The target was a (2Fe-2S) ferredoxin domain-containing protein from Hyphomicrobiales: MTIMPNKSSLPIARPKRPPPVLICGKCLSKIDGGKKLKHALKAELKQAAAAHGSKRPKLVTTGCLGICPKRAVVTASAPTLGRGEYVLLEQRKELEEAVTALMNQS

The starting binder was this nanobody, numbered sequentially along its chain: EVQLVESGGRLVRTGGSLRLSCAASGDISRIRSMGWFRQAPGKEREVVAEIDSEDGYTWHADFVKGRFTISRDNAKNTVYLQMNSLKPEDTAVYYCAALVKRSGEVVSQHWGQGTQVTVSS

This is the structural model for those sequences.
């Protein structure tokens, strides 16, 4: 009698939604209007995703992603994390540029 | 490239004081922000204090307010953490870290190797 090895593989899921975009909750709490900025980022992600014919990434609030500069919020995406990079989001200006950087597959 | 070198960690008695230093070198004009973090054995790394390189604004975690002060000497490109009224709970490895601009608002994070602070009774 022997104990037989179990099956050798785990099921792998391939999600249909793109990976989430991360936003630092601590950074948001340091600034006035952080909730409004988060909502504006979400809207910009939706617009950019529609322009590319893709689903909007979910925007997930995380713990600290590192240093949180004054009046800037640290964000990240799967591509930027793969490069060891983060996107600083200032108030409402340059949301389009920030989303372009977050979605950059390079 | 940016390099960060911490120094100043050592053994001190409860109630004592200690100043940590973090010298930055290399492409330092691209540093956007610097900070001090700490990690005690078995605990998550936590932010202690941060300083904005553009306007010098500082922030300190509640658990160190009134006891620790972050500061910067621009001439030496060095950030300090002045630690007063030290408690055994402050025992940890202290790390210096910087956000460095890559392009536009894209940054990378750089970390020092850490310096051990031990507070004895």
């Amino acid at each position: 009698m022997t104990i037989m090895p179990n099956k050798s593989s785990l099921p792998i899921a391939r999600p249909k939604r793109p990976p989430p975009v991360l936003i630092c909750g601590k950074c948001l709490s340091k600034i006035d209007g952080g909730k409004k900025l988060k909502h504006a980022l979400k809207a910009e992600l939706k617009q950019a995703a529609a322009a590319h014919g893709s689903k909007r990434p979910k925007l997930v609030t995380t713990g600290c992603l590192g240093i949180c500069p004054k009046r800037a919020v640290v964000t990240a995406s799967a591509p930027t994390l793969g490069r060891g990079e983060y996107v600083l989001l200032e108030q409402r200006k340059e949301l389009e540029e920030a989303v372009t950087a977050l979605m950059n597959q390079s | 490239e940016v390099q960060l070198v911490e120094s100043g960690g050592r053994l001190v008695r409860t109630g004592g004081s200690l100043r940590l230093s973090c010298a930055a070198s290399g492409d330092i004009s691209r540093i956007r922000s610097m900070g001090w973090f700490r990690q005690a054995p078995g605990k998550e790394r936590e932010v202690v204090a941060e300083i904005d390189s553009e306007d010098g604004y500082t922030w300190h975690a509640d658990f160190v307010k009134g006891r620790f002060t972050i500061s910067r000497d621009n001439a030496k490109n060095t950030v300090y953490l002045q630690m007063n009224s030290l408690k055994p709970e402050d025992t940890a490895v202290y790390y210096c870290a910087a956000l460095v601009k890559r392009s536009g608002e894209v940054v990378s994070q750089h970390w020092g190797q850490g310096t051990q602070v031990t507070v004895s009774s």

Every structure and outcome here was predicted by a model, and none was verified by measurement.

The first step was p.Leu99Val in the binder's CDR3, where leucine rested against the target's Ile67 and Pro69. Carrying it, the binder was predicted to interact more weakly than the current lead, at that point the starting design. No reliable pose emerged, but the shorter valine may have failed to reach that hydrophobic loop.

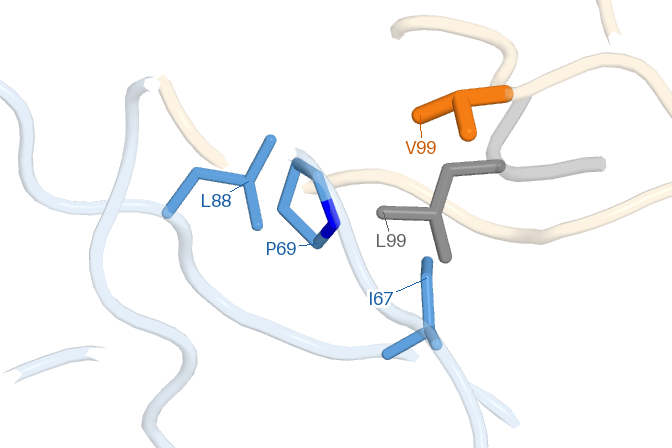
Here is p.Leu99Val, with the old side chain gray, the new one orange, and target residues Ile67, Pro69 and Leu88 blue. The close-ups each come from a single predicted structure, whose polar contacts are dashed; the text goes by what most predictions agree on, which may be fewer bonds.

In CDR1, p.Ser33Asp replaced a serine that lay against the target's Pro69. In terms of predicted binding, it made the nanobody far inferior to the current lead. The new contacts were uncertain, though a carboxylate would plausibly be costly to bury against proline.

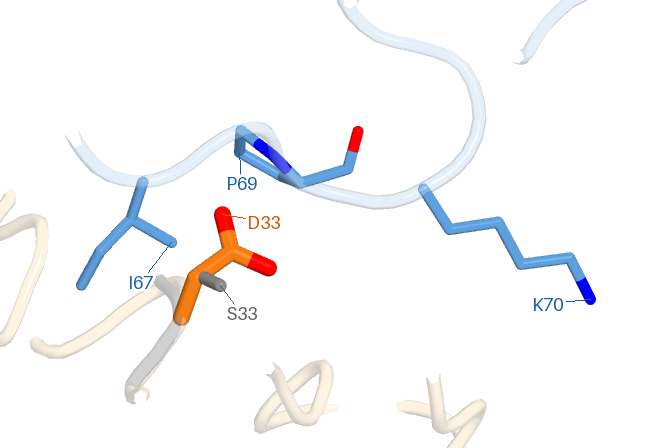
The p.Ser33Asp variant is overlaid on the earlier pose, beside target Ile67, Pro69 and Lys70.

Next came p.Ala97Tyr, at a CDR3 alanine touching the target's Ile67. In its presence, modelled binding appeared diminished. The binder could not be placed with confidence, and perhaps a space suited to a methyl group had no room for a ring.

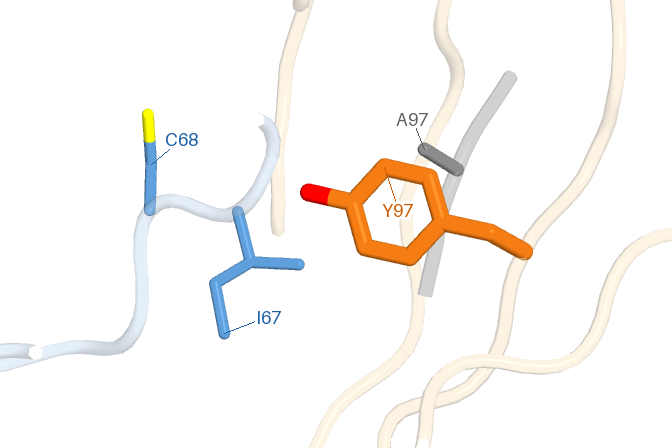
This view shows p.Ala97Tyr with target Ile67 and Cys68.

In CDR2, p.Asp52Lys reversed the charge of a residue that only grazed the target's Lys70. Judged against the current lead, it conferred greatly diminished predicted binding. There was no dependable pose to inspect, but repulsion from the target's Lys70 and Arg71 was a reasonable guess.

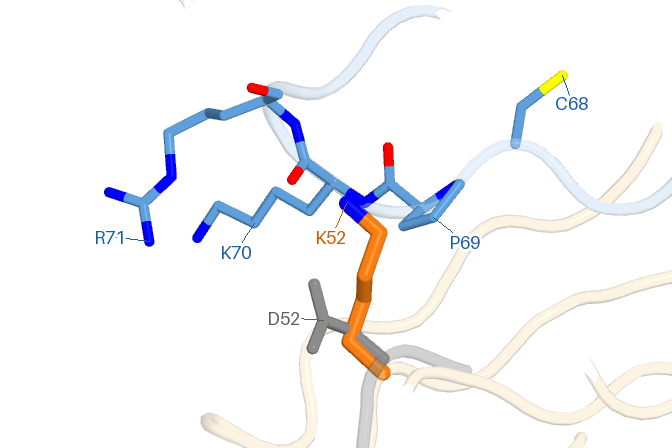
The p.Asp52Lys variant is laid onto the earlier pose, near target Pro69, Lys70 and Arg71.

The following step paired two CDR3 substitutions, p.Val107Arg/p.Ser108Val. Val107 hydrogen-bonded backbone to backbone with the target's Tyr86 and packed against it and Leu88, while Ser108 brushed the target's Gly84. The expected effect on affinity was strongly detrimental. The geometry remained unresolved. Arginine may have suited that hydrophobic strand poorly, but neither substitution was tested alone.

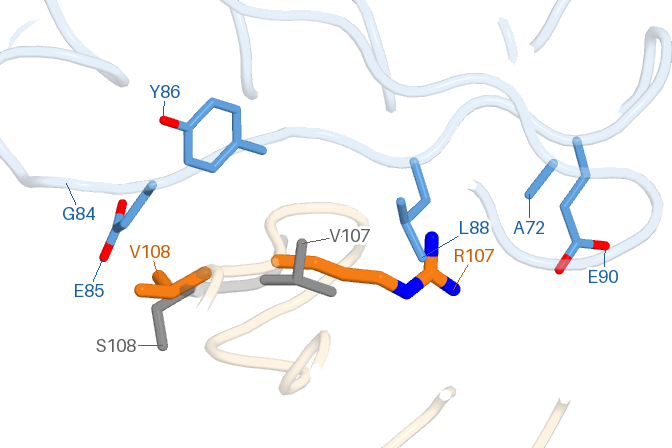
Here p.Val107Arg/p.Ser108Val is superimposed on the earlier pose, with target Gly84, Tyr86 and Leu88.

Back in CDR1, p.Arg32Phe replaced an arginine in light contact with the target's Pro69, Ala72, Leu88 and Glu90. The prediction was a much poorer binder than the current lead. No trustworthy pose explained this, although phenylalanine's inability to hydrogen-bond with Glu90 may have mattered.

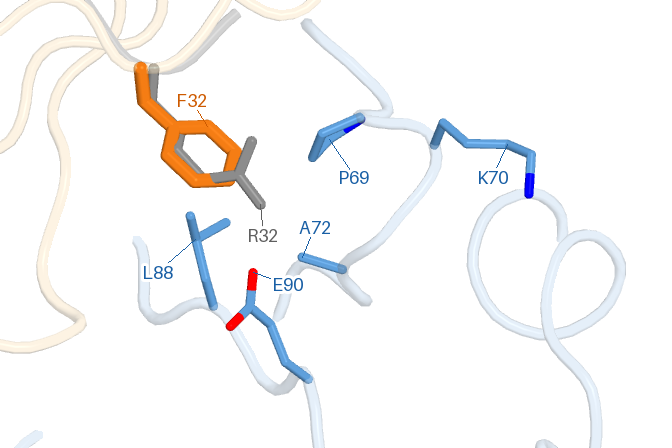
Target Pro69, Ala72, Leu88 and Glu90 are drawn around p.Arg32Phe.

Then came p.Lys101Arg, at a CDR3 lysine with no persistent target contact. Carrying it, the binder formed a stronger computed interaction than the current lead, and took its place. Arg101 made a salt bridge with the target's Glu90, probably because its longer reach and broad guanidinium group engaged the carboxylate more readily.

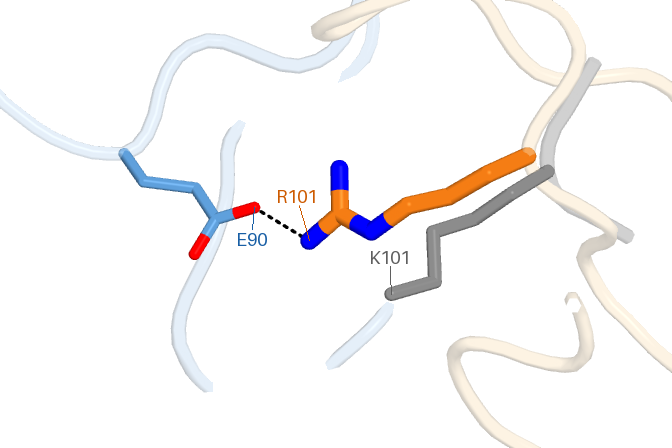
This close-up shows p.Lys101Arg and target Glu90.

On that background, p.Glu105Val changed a CDR3 glutamate whose backbone bonded to that of the target's Leu88. It also touched the target's Glu94, with its charge close to both Glu94 and Glu90. For binding, the model rated this variant superior, and it became the current lead.

Val105 kept the backbone pairing, nestled against the target's Val87, Glu94 and Glu97, and hydrogen-bonded through its backbone to Glu97. Elsewhere, CDR1 gained contacts with the target's Pro69 and Lys70, while CDR2 lost its salt bridges to Arg71. Relief of repulsion and added hydrophobic packing were the likely benefits.

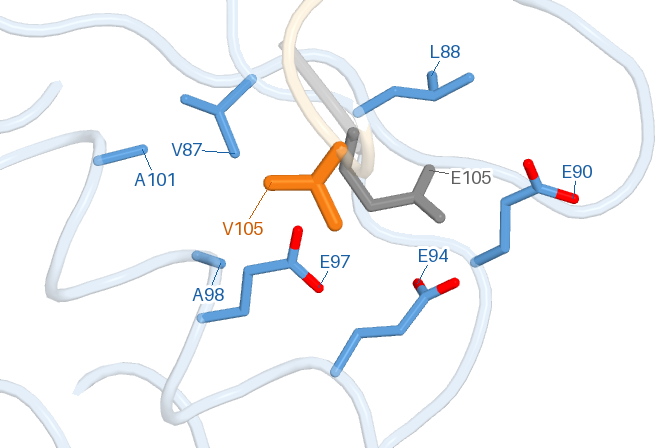
Here p.Glu105Val appears among target Val87, Leu88, Glu90, Glu94 and Glu97.

The next step, p.Met34Asp/p.Val105Phe, exchanged that same valine along with a CDR1 methionine that scarcely reached the target's Ile67. With both present, predicted binding appeared diminished. Asp34 remained marginal to the interface. Phe105 kept the backbone pairing but lost the target's Val87, and the binder's Arg102 lost its salt bridge to Glu85. Either the bulky ring or a charge at a normally buried nanobody position could have been responsible.

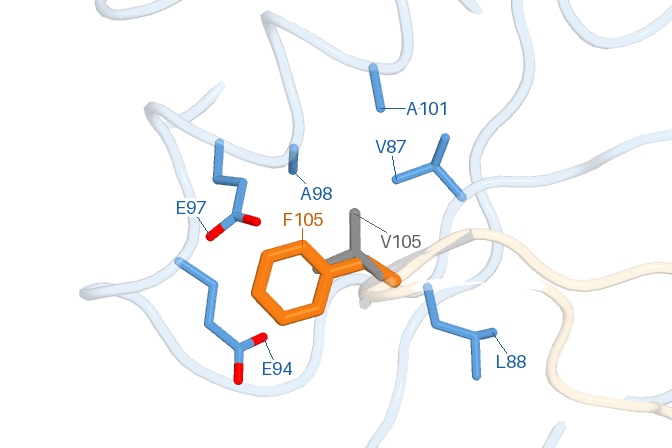
The p.Val105Phe substitution is shown with target Val87, Leu88, Glu94 and Glu97.

A single substitution, p.Val105Tyr, again replaced the valine lying against the target's Val87, Glu94 and Glu97. Judged against the current lead, it conferred much weaker modelled binding. Tyrosine likewise lost Val87, while the binder's Ser33 and Glu50 gave up contacts elsewhere. This suggested that a compact side chain fitted best between the target's strand and helix.

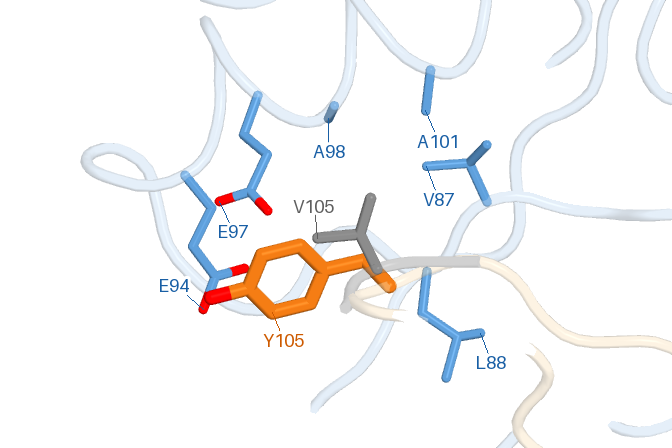
Target Val87, Leu88, Glu94 and Glu97 accompany p.Val105Tyr.

With p.Leu99Phe, the change fell on the CDR3 leucine, which by now contacted the target's Ile67, Pro69 and Leu88. The computed effect on affinity was severely detrimental. Phe99 touched the target's Ile67 and Tyr86, the pose shifted, and CDR1 lost contacts with Pro69 and Lys70. Since valine had also fared poorly, the site seemed to require leucine's size and shape.

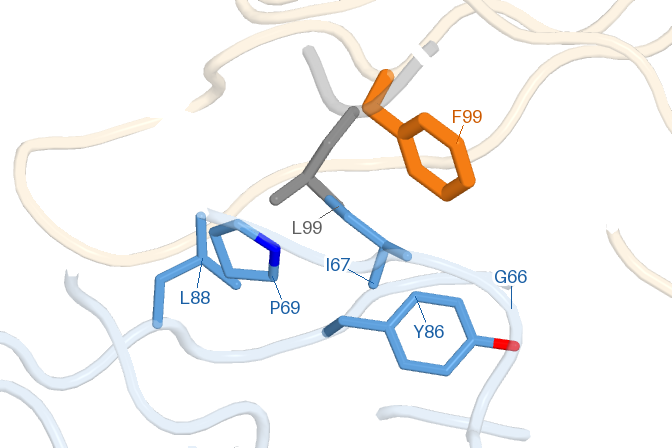
This is p.Leu99Phe beside target Ile67, Pro69, Tyr86 and Leu88.

Further along CDR3, p.Val106Glu replaced a valine resting on the target's Glu85. The result was expected to be a far poorer binder than the current lead. Glu106 formed a salt bridge with the target's Arg83 and touched Ala101, but its charge sat close to Glu85. That repulsion presumably outweighed the new attraction.

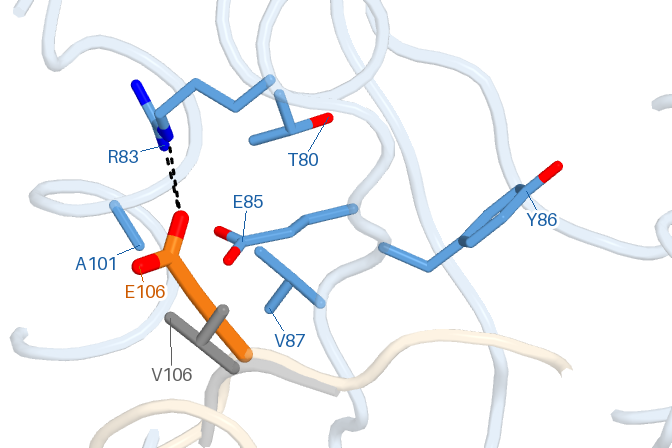
Here p.Val106Glu is drawn with target Arg83, Glu85 and Ala101.

Next, p.Gln109Met replaced a CDR3 glutamine that hydrogen-bonded to the backbone of the target's Leu65 and leaned on Tyr86. Carrying it, the binder roughly matched the current lead in predicted binding, and the substitution was not kept. Met109 instead lay against the target's Gly66 and Ile67, so new packing may have offset the lost hydrogen bond.

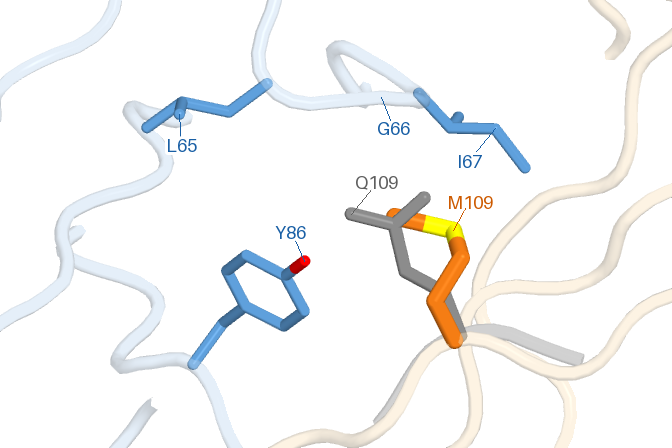
This view shows p.Gln109Met with target Leu65, Gly66, Ile67 and Tyr86.

The substitution p.Arg101Asn exchanged the CDR3 arginine paired with the target's Glu90. In terms of modelled binding, it left the nanobody inferior to the current lead. Asn101 made no lasting target contact, and CDR1 lost contacts with the target's Pro69 and Lys70. Together with the lysine comparison, this pointed to the value of arginine's salt bridge.

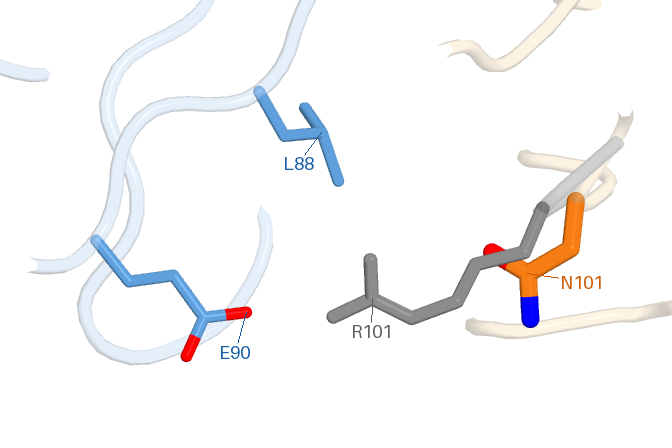
Target Leu88 and Glu90 are shown with p.Arg101Asn.

In CDR1, p.Arg32Tyr replaced an arginine that now touched the target's Pro69, bonded to the Lys70 backbone and formed a salt bridge with Glu90. In its presence, computed binding appeared essentially unaffected, and arginine stayed. Tyr32 packed against the target's Leu88 and Glu90 and hydrogen-bonded to the latter. Its hydroxyl may have supplied what phenylalanine lacked, although the two were tried on different backgrounds.

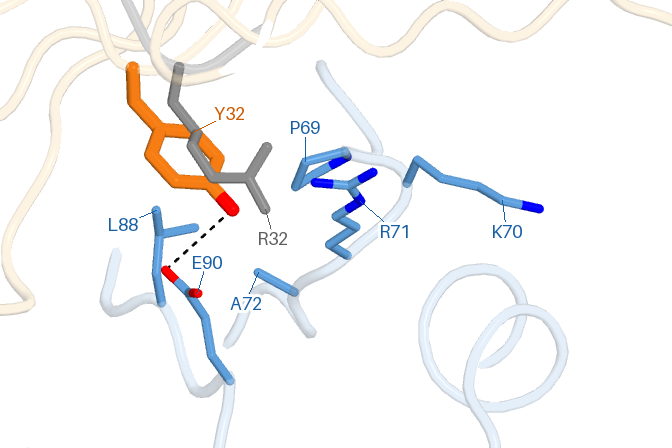
Here is p.Arg32Tyr near target Pro69, Lys70, Leu88 and Glu90.

Another step combined CDR2 and CDR3 changes, p.Glu50Thr/p.Val106Tyr. Glu50 formed salt bridges with the target's Lys26 and Lys30, touched Ile67 and Cys68, and bonded to the Cys68 backbone, while Val106 rested on the target's Glu85. Judged against the current lead, the pair conferred improved predicted binding and was kept.

Thr50 only skimmed the target's Ile67 and Cys68. Tyr106, however, spread across the target's Glu85, Val87 and Ala101, hydrogen-bonding to Arg83, Asn104 and the Ala101 backbone. This wider footprint plausibly compensated for the lost salt bridges, but no variant separated the two contributions.

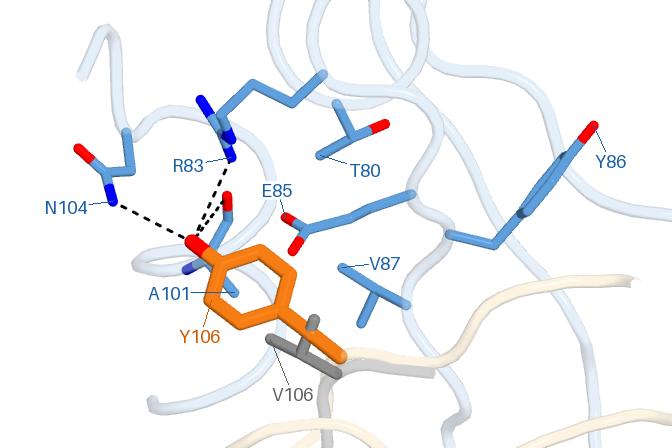
The p.Val106Tyr substitution appears with target Arg83, Glu85, Val87, Ala101 and Asn104.

The best design overall, predicted to bind far better than the start, thus carried p.Glu50Thr/p.Lys101Arg/p.Glu105Val/p.Val106Tyr: EVQLVESGGRLVRTGGSLRLSCAASGDISRIRSMGWFRQAPGKEREVVATIDSEDGYTWHADFVKGRFTISRDNAKNTVYLQMNSLKPEDTAVYYCAALVRRSGVYVSQHWGQGTQVTVSS

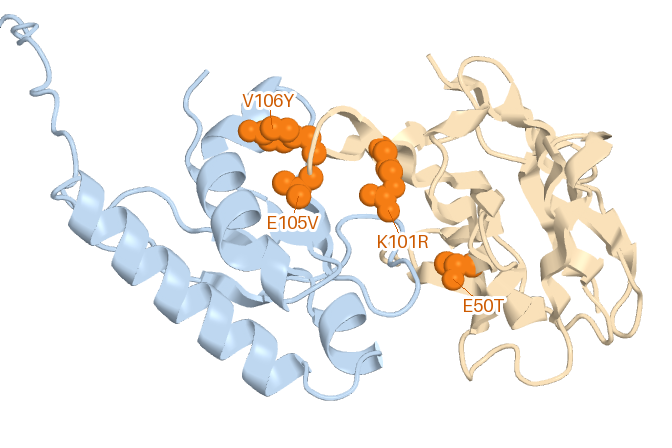
The whole final complex is shown with the target pale blue, the binder pale orange, and side chains differing from the start as orange spheres.

So what did this target want from a binder? Around its Ile67 and Pro69, the predictions favored closely fitted binder residues: leucine at 99, small alanine at 97 and uncharged serine at 33. Its Lys70 suited the binder's acidic Asp52 and Asp55, while its Glu90 suited arginine at 101 and a hydrogen-bond donor, arginine or tyrosine, at 32.

Along the target's strand from Tyr86 to Leu88, they favored backbone pairing through compact valines at binder positions 105 and 107, with tyrosine between them, at least alongside Thr50. Position 109 accepted glutamine or methionine. The things to avoid, by these predictions, were rings at 97, 99 or 105, acids at 33, 105 or 106, and a positive charge at 52.